The target is KdsC, the 3-deoxy-D-manno-octulosonate 8-phosphate phosphatase of Gammaproteobacteria, and the binder is a 66-residue helical minibinder. All structures and binding effects here are computed, not measured.

Target sequence: MITTKSEPTLSEAIVEKAKKIKLLILDVDGVLTDGRLFFDNDGNEYKSFHARDGHGIKLLRQTGVEVAVISGRKSQMVALRMKNLGIELVYQGYENKRSAFMDIIEKAGVTPEQTAHVGDDLLDLPIMVRVGLAIAVNDANYAVQQHADWCTRLPGGQGAVREVCDFLMLVQGNLDDVINTYLQ

Starting design: SLAAALEALLAMTRRERREHGWEAEREFRREFRKELRALKKEKGGPSDKEIIDVFNTKMDYLALYH

Backbone model:
Amino acid sequence: MITTKSEPTLSEAIVEKAKKIKLLILDVDGVLTDGRLFFDNDGNEYKSFHARDGHGIKLLRQTGVEVAVISGRKSQMVALRMKNLGIELVYQGYENKRSAFMDIIEKAGVTPEQTAHVGDDLLDLPIMVRVGLAIAVNDANYAVQQHADWCTRLPGGQGAVREVCDFLMLVQGNLDDVINTYLQ
Amino acid sequence: SLAAALEALLAMTRRERREHGWEAEREFRREFRKELRALKKEKGGPSDKEIIDVFNTKMDYLALYH
């Protein structure tokens, strides 16, 4: 079977979809993290987030694109990370991601066409088939890649989210302005 | 040009980039910002093709250092 990595590449159609995006919805595990679960013998769970992804999210939000998170798991550490990033739309404990998605777009006041989603596994499919721009991380489940409009070059937890943020800022004409704020 | 700046880095070995790449990397970043400003000046906005080419060039640059 030929992989679809070359098929879901950037195209003019993808750029046109990205111009419309006002909301980016992210999965946590396998997207903001590399999907590994760390536990100790006392049952404490740990997560590792990539600093570049967090910075990309802050920059994207400064351009006016809202960011939201949907996770099937509950984690205090995710809540703290999202608060630090200024993300208000945080939906944890949702195995039925379709219902969380519908609530998020209503609260954000956007349409599915104005929404992008970055996913990595089968639980993301209900969102991915409904958004205007569906994005799979490089190491996503192949079924998720098949339903994505675009696959990132970078894997989850290793810069994939930063890649998406930079793409949206470039497509929407905001990347130079963002860089210039750091040169003043 | 941005393409020329990337080609200069591609012409170097990994060792050469690690040891002597500072100037070439700085030149790439300078050309990238110049290209971003040029895209912003395009009457009617940049074409989708130009956007894709700039983004892919940036990702090709990043791949040299990862």
């Amino acid at each position: 079977m030929i992989t679809t990595k070359s098929e879901p590449t950037l195209s003019e159609a993808i750029v046109e979809k990205a111009k419309k995006i006002k909301l980016l919805i992210l999965d946590v595990d396998g997207v903001l993290t590399d999907g590994r679960l760390f536990f100790d013998n006392d049952g404490n769970e740990y997560k590792s987030f990539h600093a570049r992804d967090g910075h990309g999210i802050k920059l994207l939000r400064q351009t006016g694109v809202e960011v939201a998170v949907i996770s099937g798991r509950k984690s205090q550490m995710v809540a703290l990370r999202m608060k630090n990033l200024g993300i208000e739309l945080v939906y944890q404990g949702y195995e039925n991601k379709r219902s969380a998605f519908m609530d998020i777009i209503e609260k954000a006041g956007v349409t599915p066409e104005q929404t992008a989603h970055v996913g990595d596994d089968l639980l993301d499919l209900p969102i991915m088939v409904r958004v205007g721009l569906a994005i799979a991380v490089n190491d996503a489940n192949y079924a998720v890649q098949q339903h994505a409009d675009w696959c990132t070059r970078l894997p989850g937890g290793q810069g994939a989210v930063r890649e998406v943020c930079d793409f949206l800022m470039l497509v929407q004409g905001n990347l130079d302005d963002v860089i210039n704020t750091y040169l003043q | 040009s941005l393409a020329a700046a990337l080609e200069a880095l591609l012409a170097m070995t990994r060792r050469e980039r690690r040891e002597h790449g500072w100037e070439a990397e700085r030149e790439f970043r300078r050309e990238f910002r110049k290209e971003l400003r040029a895209l912003k000046k395009e009457k009617g906005g940049p074409s989708d093709k130009e956007i894709i080419d700039v983004f892919n060039t940036k990702m090709d640059y990043l791949a040299l250092y990862h």

The binder meets the target with its second and third helices. On helix 3, Ile51, Ile52, Val54 and Phe55 cover a largely hydrophobic patch that includes target Leu10, Val15, Trp150, Phe167, Leu170 and Val171. Further along, binder Asn56, Met59 and Asp60 gather around target Arg153, while binder Lys58 pairs with target Asp166. Helix 2 lays Phe32, Arg33, Leu36 and Lys40 against the target helix spanning Leu175 to Ile179.

Each candidate is built from the template, the best design so far, which is initially this one. Edited residues always belong to the binder.

## Candidate 1

The edits are Phe55→Ile and His66→Tyr. Phe55 sits among target Leu10, Trp150, Glu163, Phe167 and Leu170, while the terminal His66 has no lasting partner. The predicted binding outcome, compared with the template, is a large loss.

The model cannot place this variant reliably. Isoleucine is hydrophobic but probably too small to replace the ring, though the terminal edit may also contribute.

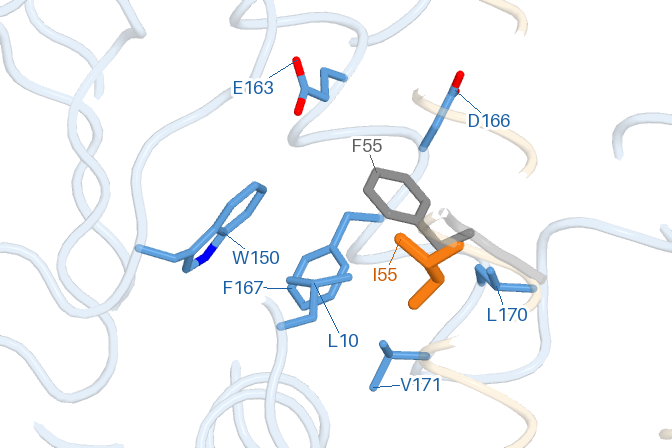
Phe55→Ile, with the old side chain gray, the new one orange, and target residues including Trp150, Phe167 and Leu170 blue. Only one of the repeated predictions is pictured each time, with dashes for its possible hydrogen bonds; the text follows the consensus of the predictions, so the two can differ.

## Candidate 2

This entry covers Leu36→Tyr and Asn56→Phe. Leu36 rests against target Leu175 and Asp176, and Asn56 hydrogen-bonds to target Arg153. Computed verdict: a severely impaired binder.

No dependable bound arrangement emerges. Either ring could crowd the interface, and phenylalanine cannot reproduce asparagine's side-chain hydrogen bond.

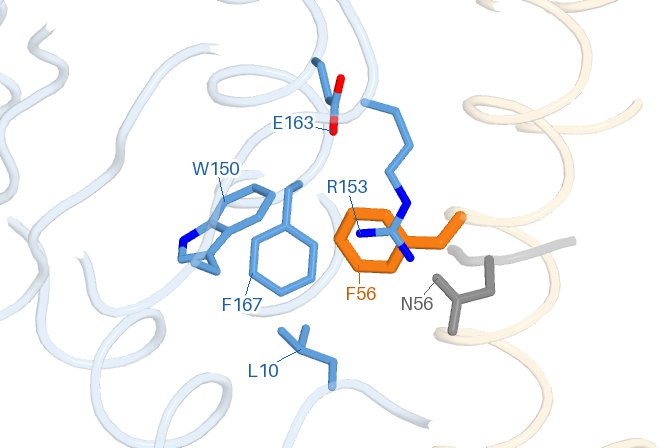
Asn56→Phe with target Trp150, Arg153 and Glu163.

## Candidate 3

Asp48→Arg accompanies Phe55→Gln. Asp48, early in helix 3, touches target Glu12, Val15 and Glu16 and forms a salt bridge with target Lys19; Phe55 occupies the hydrophobic patch. With the template as baseline, the pair sharply lowers predicted affinity.

The binder's placement becomes uncertain. Arginine might suit the nearby glutamates, but burying a polar amide in place of Phe55 plausibly outweighs any benefit.

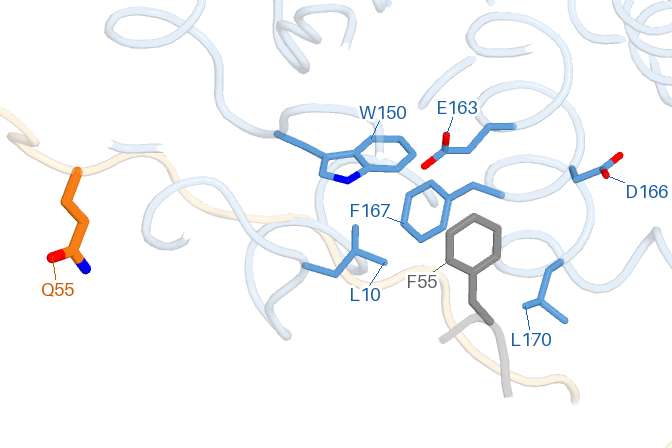
Phe55→Gln, overlaid on the template's pose, among target Leu10, Trp150, Phe167 and Leu170.

## Candidate 4

This variant carries Asp48→Ala and His66→Gln. Asp48 pairs with target Lys19 but also lies near the like charges of target Glu12 and Glu16; His66 has no stable contact. The variant is predicted to be the stronger binder.

Ala48 nestles against target Glu12 and Val15, and Gln66 grazes target Leu154. The salt bridge goes, and binder Ile52 and Phe55 lose touch with target Glu12 and Glu163, respectively. Relief of charge repulsion may more than repay these losses, although neither edit is tested alone. Both carry forward into the template.

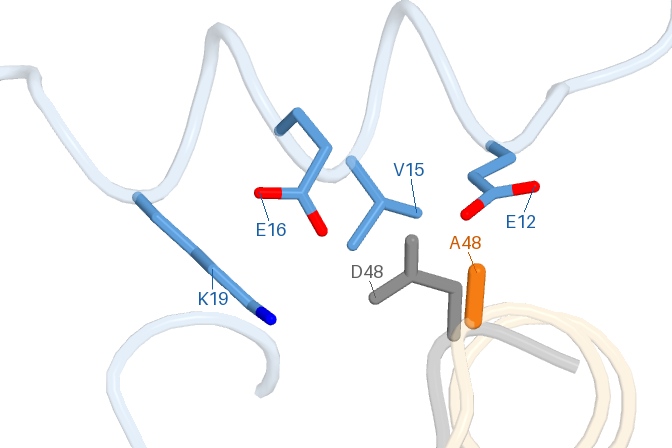
Asp48→Ala beside target Glu12, Val15, Glu16 and Lys19.

## Candidate 5

Phe55→Gln and Asn56→Phe alter neighbors on helix 3. Phe55 now contacts target Leu10, Trp150, Phe167 and Leu170, and Asn56 bonds to target Arg153. Against the new template, the modelled outcome is a heavy loss.

The complex is too uncertain to assign contacts. A ring one position later points about a hundred degrees around the helix, so it probably cannot substitute for Phe55.

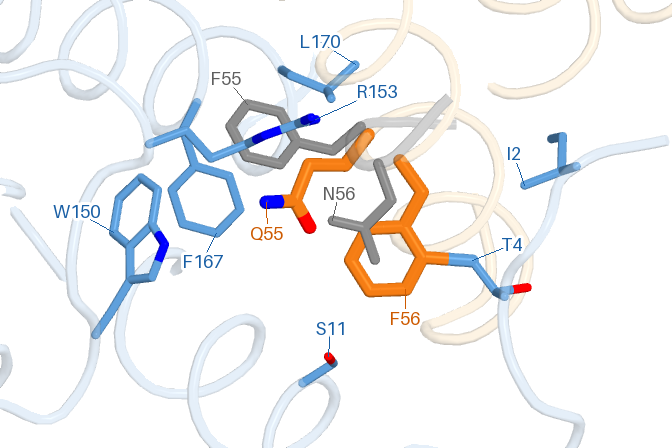
Phe55→Gln and Asn56→Phe with target Trp150, Arg153, Phe167 and Leu170.

## Candidate 6

The entry here is Lys40→Gln with Phe55→Ile. Lys40 forms a salt bridge with target Asp177, and Phe55 covers the patch around target Phe167. Predicted verdict: greatly impaired binding.

Again the binder finds no convincing position. Glutamine gives up a charge pair, but isoleucine at 55 fares poorly with two different companion edits, which points toward the missing ring.

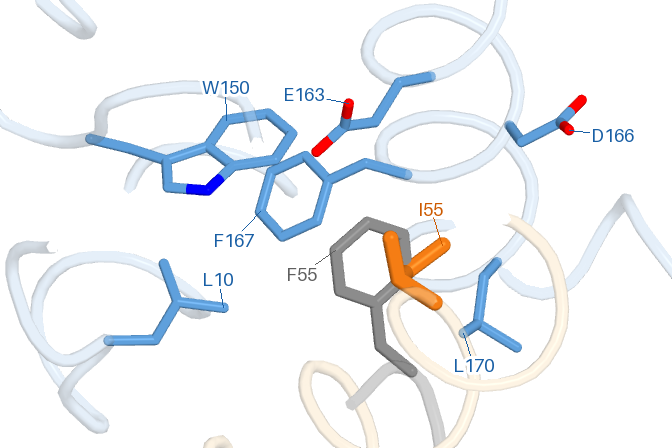
Phe55→Ile amid target Leu10, Trp150, Phe167 and Leu170.

## Candidate 7

Arg37→Leu and Lys40→His both lie on helix 2, where Arg37 brushes target Asp176 and Lys40 pairs with target Asp177. Relative to the template, the edits lower computed affinity.

Leu37 leans on target Asp176, while His40 hydrogen-bonds to the target's Leu170 backbone and touches its Gly173. Binder Arg33 and Phe55 gain contacts with target Leu183 and Glu163, respectively. These additions apparently do not compensate for removing positive charge beside an acidic surface.

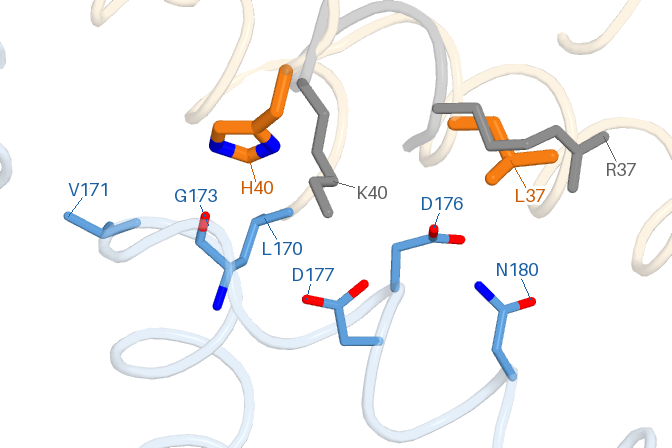
Arg37→Leu and Lys40→His near target Leu170, Gly173, Asp176 and Asp177.

## Candidate 8

This variant takes Leu62→Val and Ala63→Leu, late in helix 3, where neither original residue steadily touches the target. It is modelled as a stronger binder than the template.

Leu63 lies against target Arg153, Val62 skims target Leu154, and binder Gln66 settles onto that same leucine. Binder Val54 leaves target Leu170, and binder Asn56 loses its hydrogen bond. Leucine may help by covering the hydrocarbon stem of the arginine, though the credit belongs to the pair. Both edits join the template.

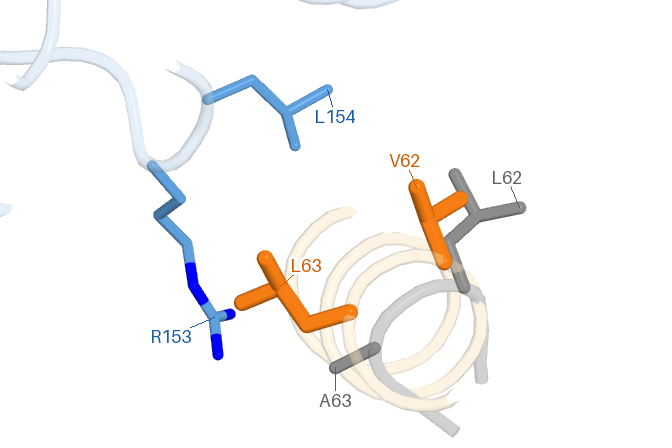
Leu62→Val and Ala63→Leu beside target Arg153 and Leu154.

## Candidate 9

This entry pairs Trp22→Lys with Phe32→Ser on helix 2. Trp22 has no regular target partner, while Phe32 rests on target Leu175. Modelled verdict: a much poorer binder.

Neither new residue holds a target contact. Serine likely leaves the leucine uncovered, and losing tryptophan might disturb the binder's own fold.

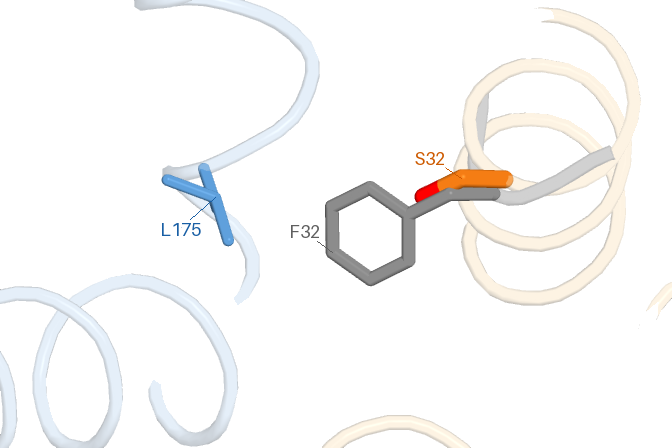
Phe32→Ser opposite target Leu175.

## Candidate 10

Asp60→Ser and Leu63→Trp change partners of target Arg153, which Asp60 holds by a salt bridge and Leu63 by packing. From the template's baseline, predicted affinity falls steeply.

Ser60 scarcely reaches the arginine, and Trp63 finds no steady contact. Binder Asn56 regains its hydrogen bond and binder Ile51 reaches target Val15, but binder Arg33 loses its hold on target Asp176 and Ile179. Giving up both charge pairing and packing at target Arg153 is a likely cause.

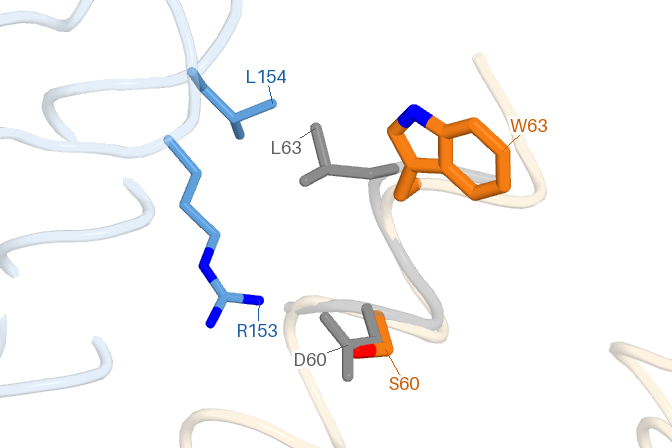
Asp60→Ser and Leu63→Trp with target Arg153 and Leu154.

## Candidate 11

The edits are Phe32→Val, at the contact with target Leu175, and Asp60→Met, at the salt bridge to target Arg153. The computed outcome against the template is a large loss.

No trustworthy pose results. Valine has less reach than phenylalanine and methionine has no charge, so both helices may lose their grip together.

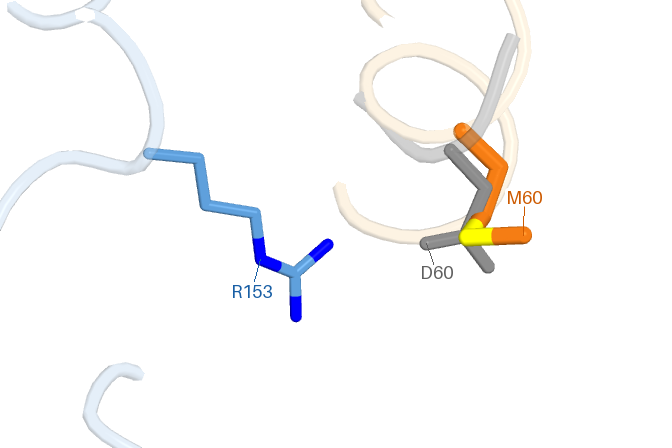
Asp60→Met next to target Arg153.

## Candidate 12

This variant combines Arg33→Lys and Met59→Tyr. In the current template, Arg33 forms a salt bridge with target Asp176, lies along Ile179 and hydrogen-bonds to Asn180. Met59 fits among target Arg153, Leu154 and Glu163. The variant is expected to be by far the weaker binder.

Its docking is unresolved. Lysine lacks arginine's broad hydrogen-bonding head, and a rigid tyrosine may not fit where flexible methionine does.

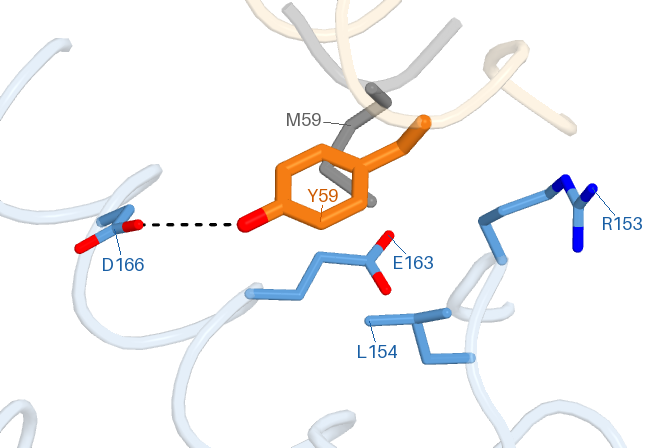
Met59→Tyr among target Arg153, Leu154, Glu163 and Asp166.

## Candidate 13

The entry is Arg33→Leu with Leu63→Tyr. Arg33 engages target Asp176, Ile179 and Asn180, and Leu63 covers target Arg153. Predicted verdict: an impaired binder.

Leu33 keeps only target Ile179, and Tyr63 has no persistent partner. Binder Arg37 and Lys40 take over polar contacts with target Asn180 and Asp176, respectively. That may soften the change at 33, but it does not restore the packing at 63.

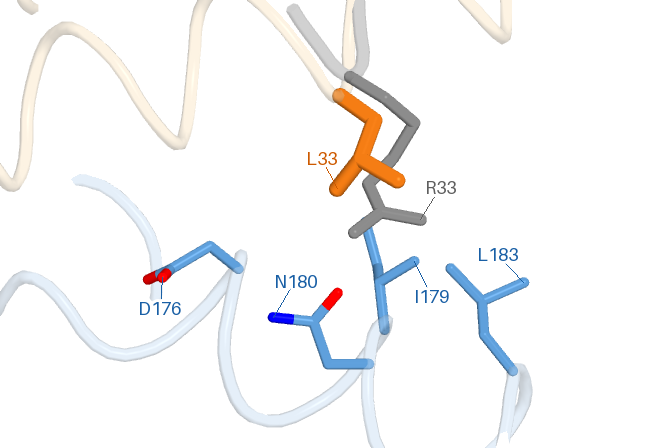
Arg33→Leu facing target Asp176, Ile179, Asn180 and Leu183.

## Candidate 14

Arg37→Met comes with Leu63→Phe. Arg37 only grazes target Asp176, while Leu63 rests on target Arg153. With the template as baseline, the edits reduce modelled affinity.

Met37 makes the same glancing contact, and Phe63 touches both target Arg153 and Leu154. The contacts do not explain the decline, though lost positive charge near the acidic target helix could matter.

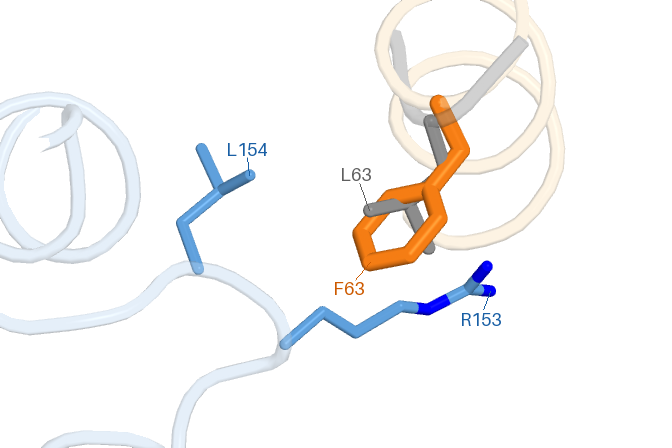
Leu63→Phe alongside target Arg153 and Leu154.

## Candidate 15

The edits are Met59→Leu and Gln66→Ser. Met59 touches target Arg153, Leu154 and Glu163; Gln66 lies on target Leu154 and hydrogen-bonds to the backbone of target Gln158. Compared with the template, the predicted outcome is a loss.

Leu59 retains target Arg153 and Glu163, while Ser66 makes no lasting contact. Both shorter side chains let go of target Leu154, suggesting that reach matters here.

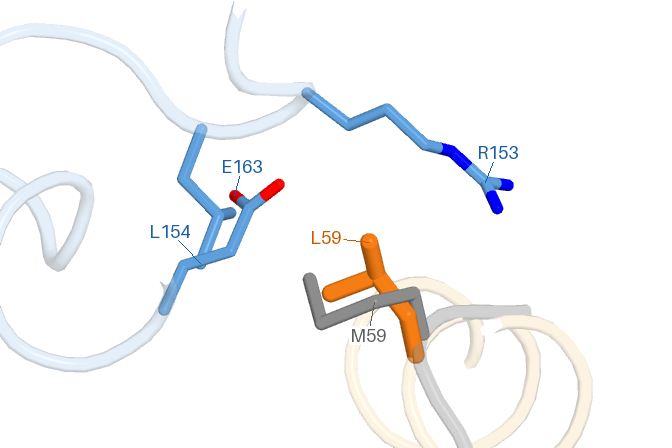
Met59→Leu with target Arg153, Leu154 and Glu163.

## Candidate 16

This variant has Arg33→Lys and Leu36→Lys. Arg33 spans target Asp176, Ile179 and Asn180, and Leu36 sits against target Leu175 and Asp176. It is computed to bind far more weakly than the template.

Lys33 merely brushes target Leu183, and Lys36 forms a salt bridge with target Asp176. That bridge seems a poor exchange for arginine's network and leucine's hydrophobic cover.

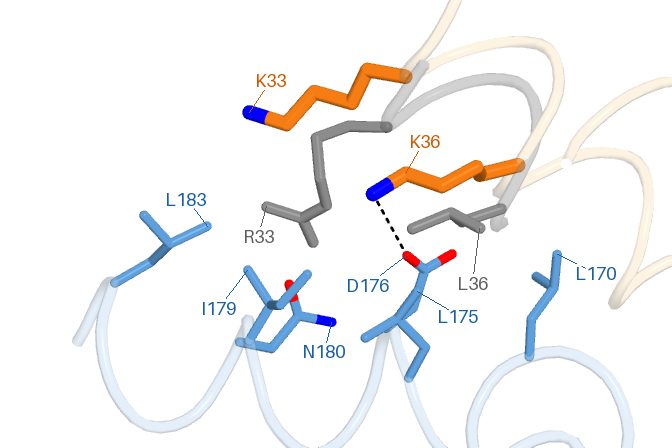
Arg33→Lys and Leu36→Lys near target Leu175, Asp176, Ile179 and Leu183.

## Candidate 17

This entry joins Arg33→Gln to Met59→Phe. Arg33 holds target Asp176, Ile179 and Asn180, while Met59 meets target Arg153, Leu154 and Glu163. Computed verdict: badly impaired binding.

The model settles on no reliable complex. Glutamine cannot form the salt bridge, and a ring at 59 may again fit poorly. Both aromatic edits at 59 come with a loss of Arg33, so the causes remain entangled.

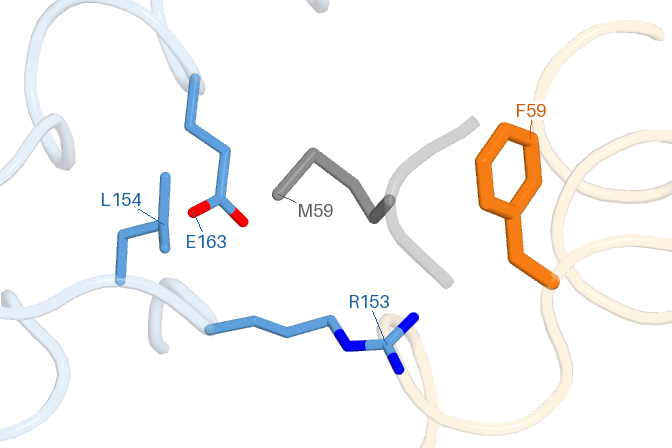
Met59→Phe, overlaid on the template's pose, with target Arg153, Leu154 and Glu163.

## Candidate 18

Phe32→Lys and Phe55→His replace a ring on each contacting helix. Phe32 covers target Leu175, and Phe55 contacts target Leu10, Trp150, Glu163, Phe167 and Leu170. Against the template, the pair greatly lowers expected affinity.

No bound position is well supported. Histidine is aromatic but smaller and more polar, and lysine brings charge to a hydrophobic contact, so both probably suit their surroundings poorly.

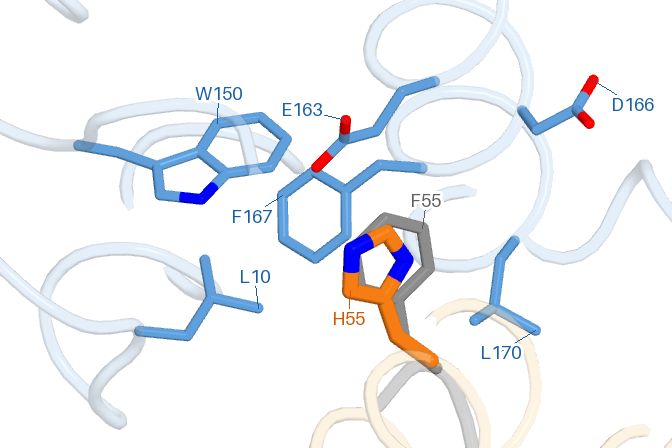
Phe55→His among target Leu10, Trp150, Phe167 and Leu170.

## Final design

The best design is candidate 8, carrying Asp48→Ala, Leu62→Val, Ala63→Leu and His66→Gln. It is predicted to bind far better than the starting design, and its interface is modelled with confidence.

Final sequence: SLAAALEALLAMTRRERREHGWEAEREFRREFRKELRALKKEKGGPSAKEIIDVFNTKMDYVLLYQ

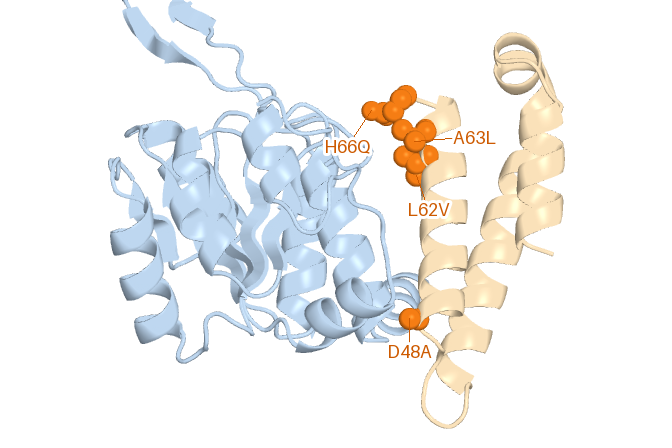
The final complex, with the target pale blue, the binder pale orange and side chains that differ from the start as orange spheres.

## What the target wants

Because every edit comes paired, preferences at single positions are inferences. On binder helix 3, the predictions favor phenylalanine at 55, supported by Ile51 and Ile52, over the target's hydrophobic patch. Every candidate with isoleucine, glutamine or histidine at 55 loses its defined pose. A small neutral residue at 48 appears to suit the neighboring target glutamates.

Around target Arg153 and Leu154, the favored binder set is flexible Met59, acidic Asp60 and aliphatic Leu63, together with Val62 and a glutamine at 66 long enough to reach the target backbone. On helix 2, the predictions favor hydrophobic Phe32 and Leu36 over target Leu175, with arginine at 33 and lysine at 40 pairing with target Asp176 and Asp177.

They argue against polar residues at the hydrophobic anchors, aromatic rings at binder positions 56, 59 and 63, and removing positive charge from the contacting face of helix 2. Extra contacts alone do not ensure better predicted binding, especially when they cost a salt bridge.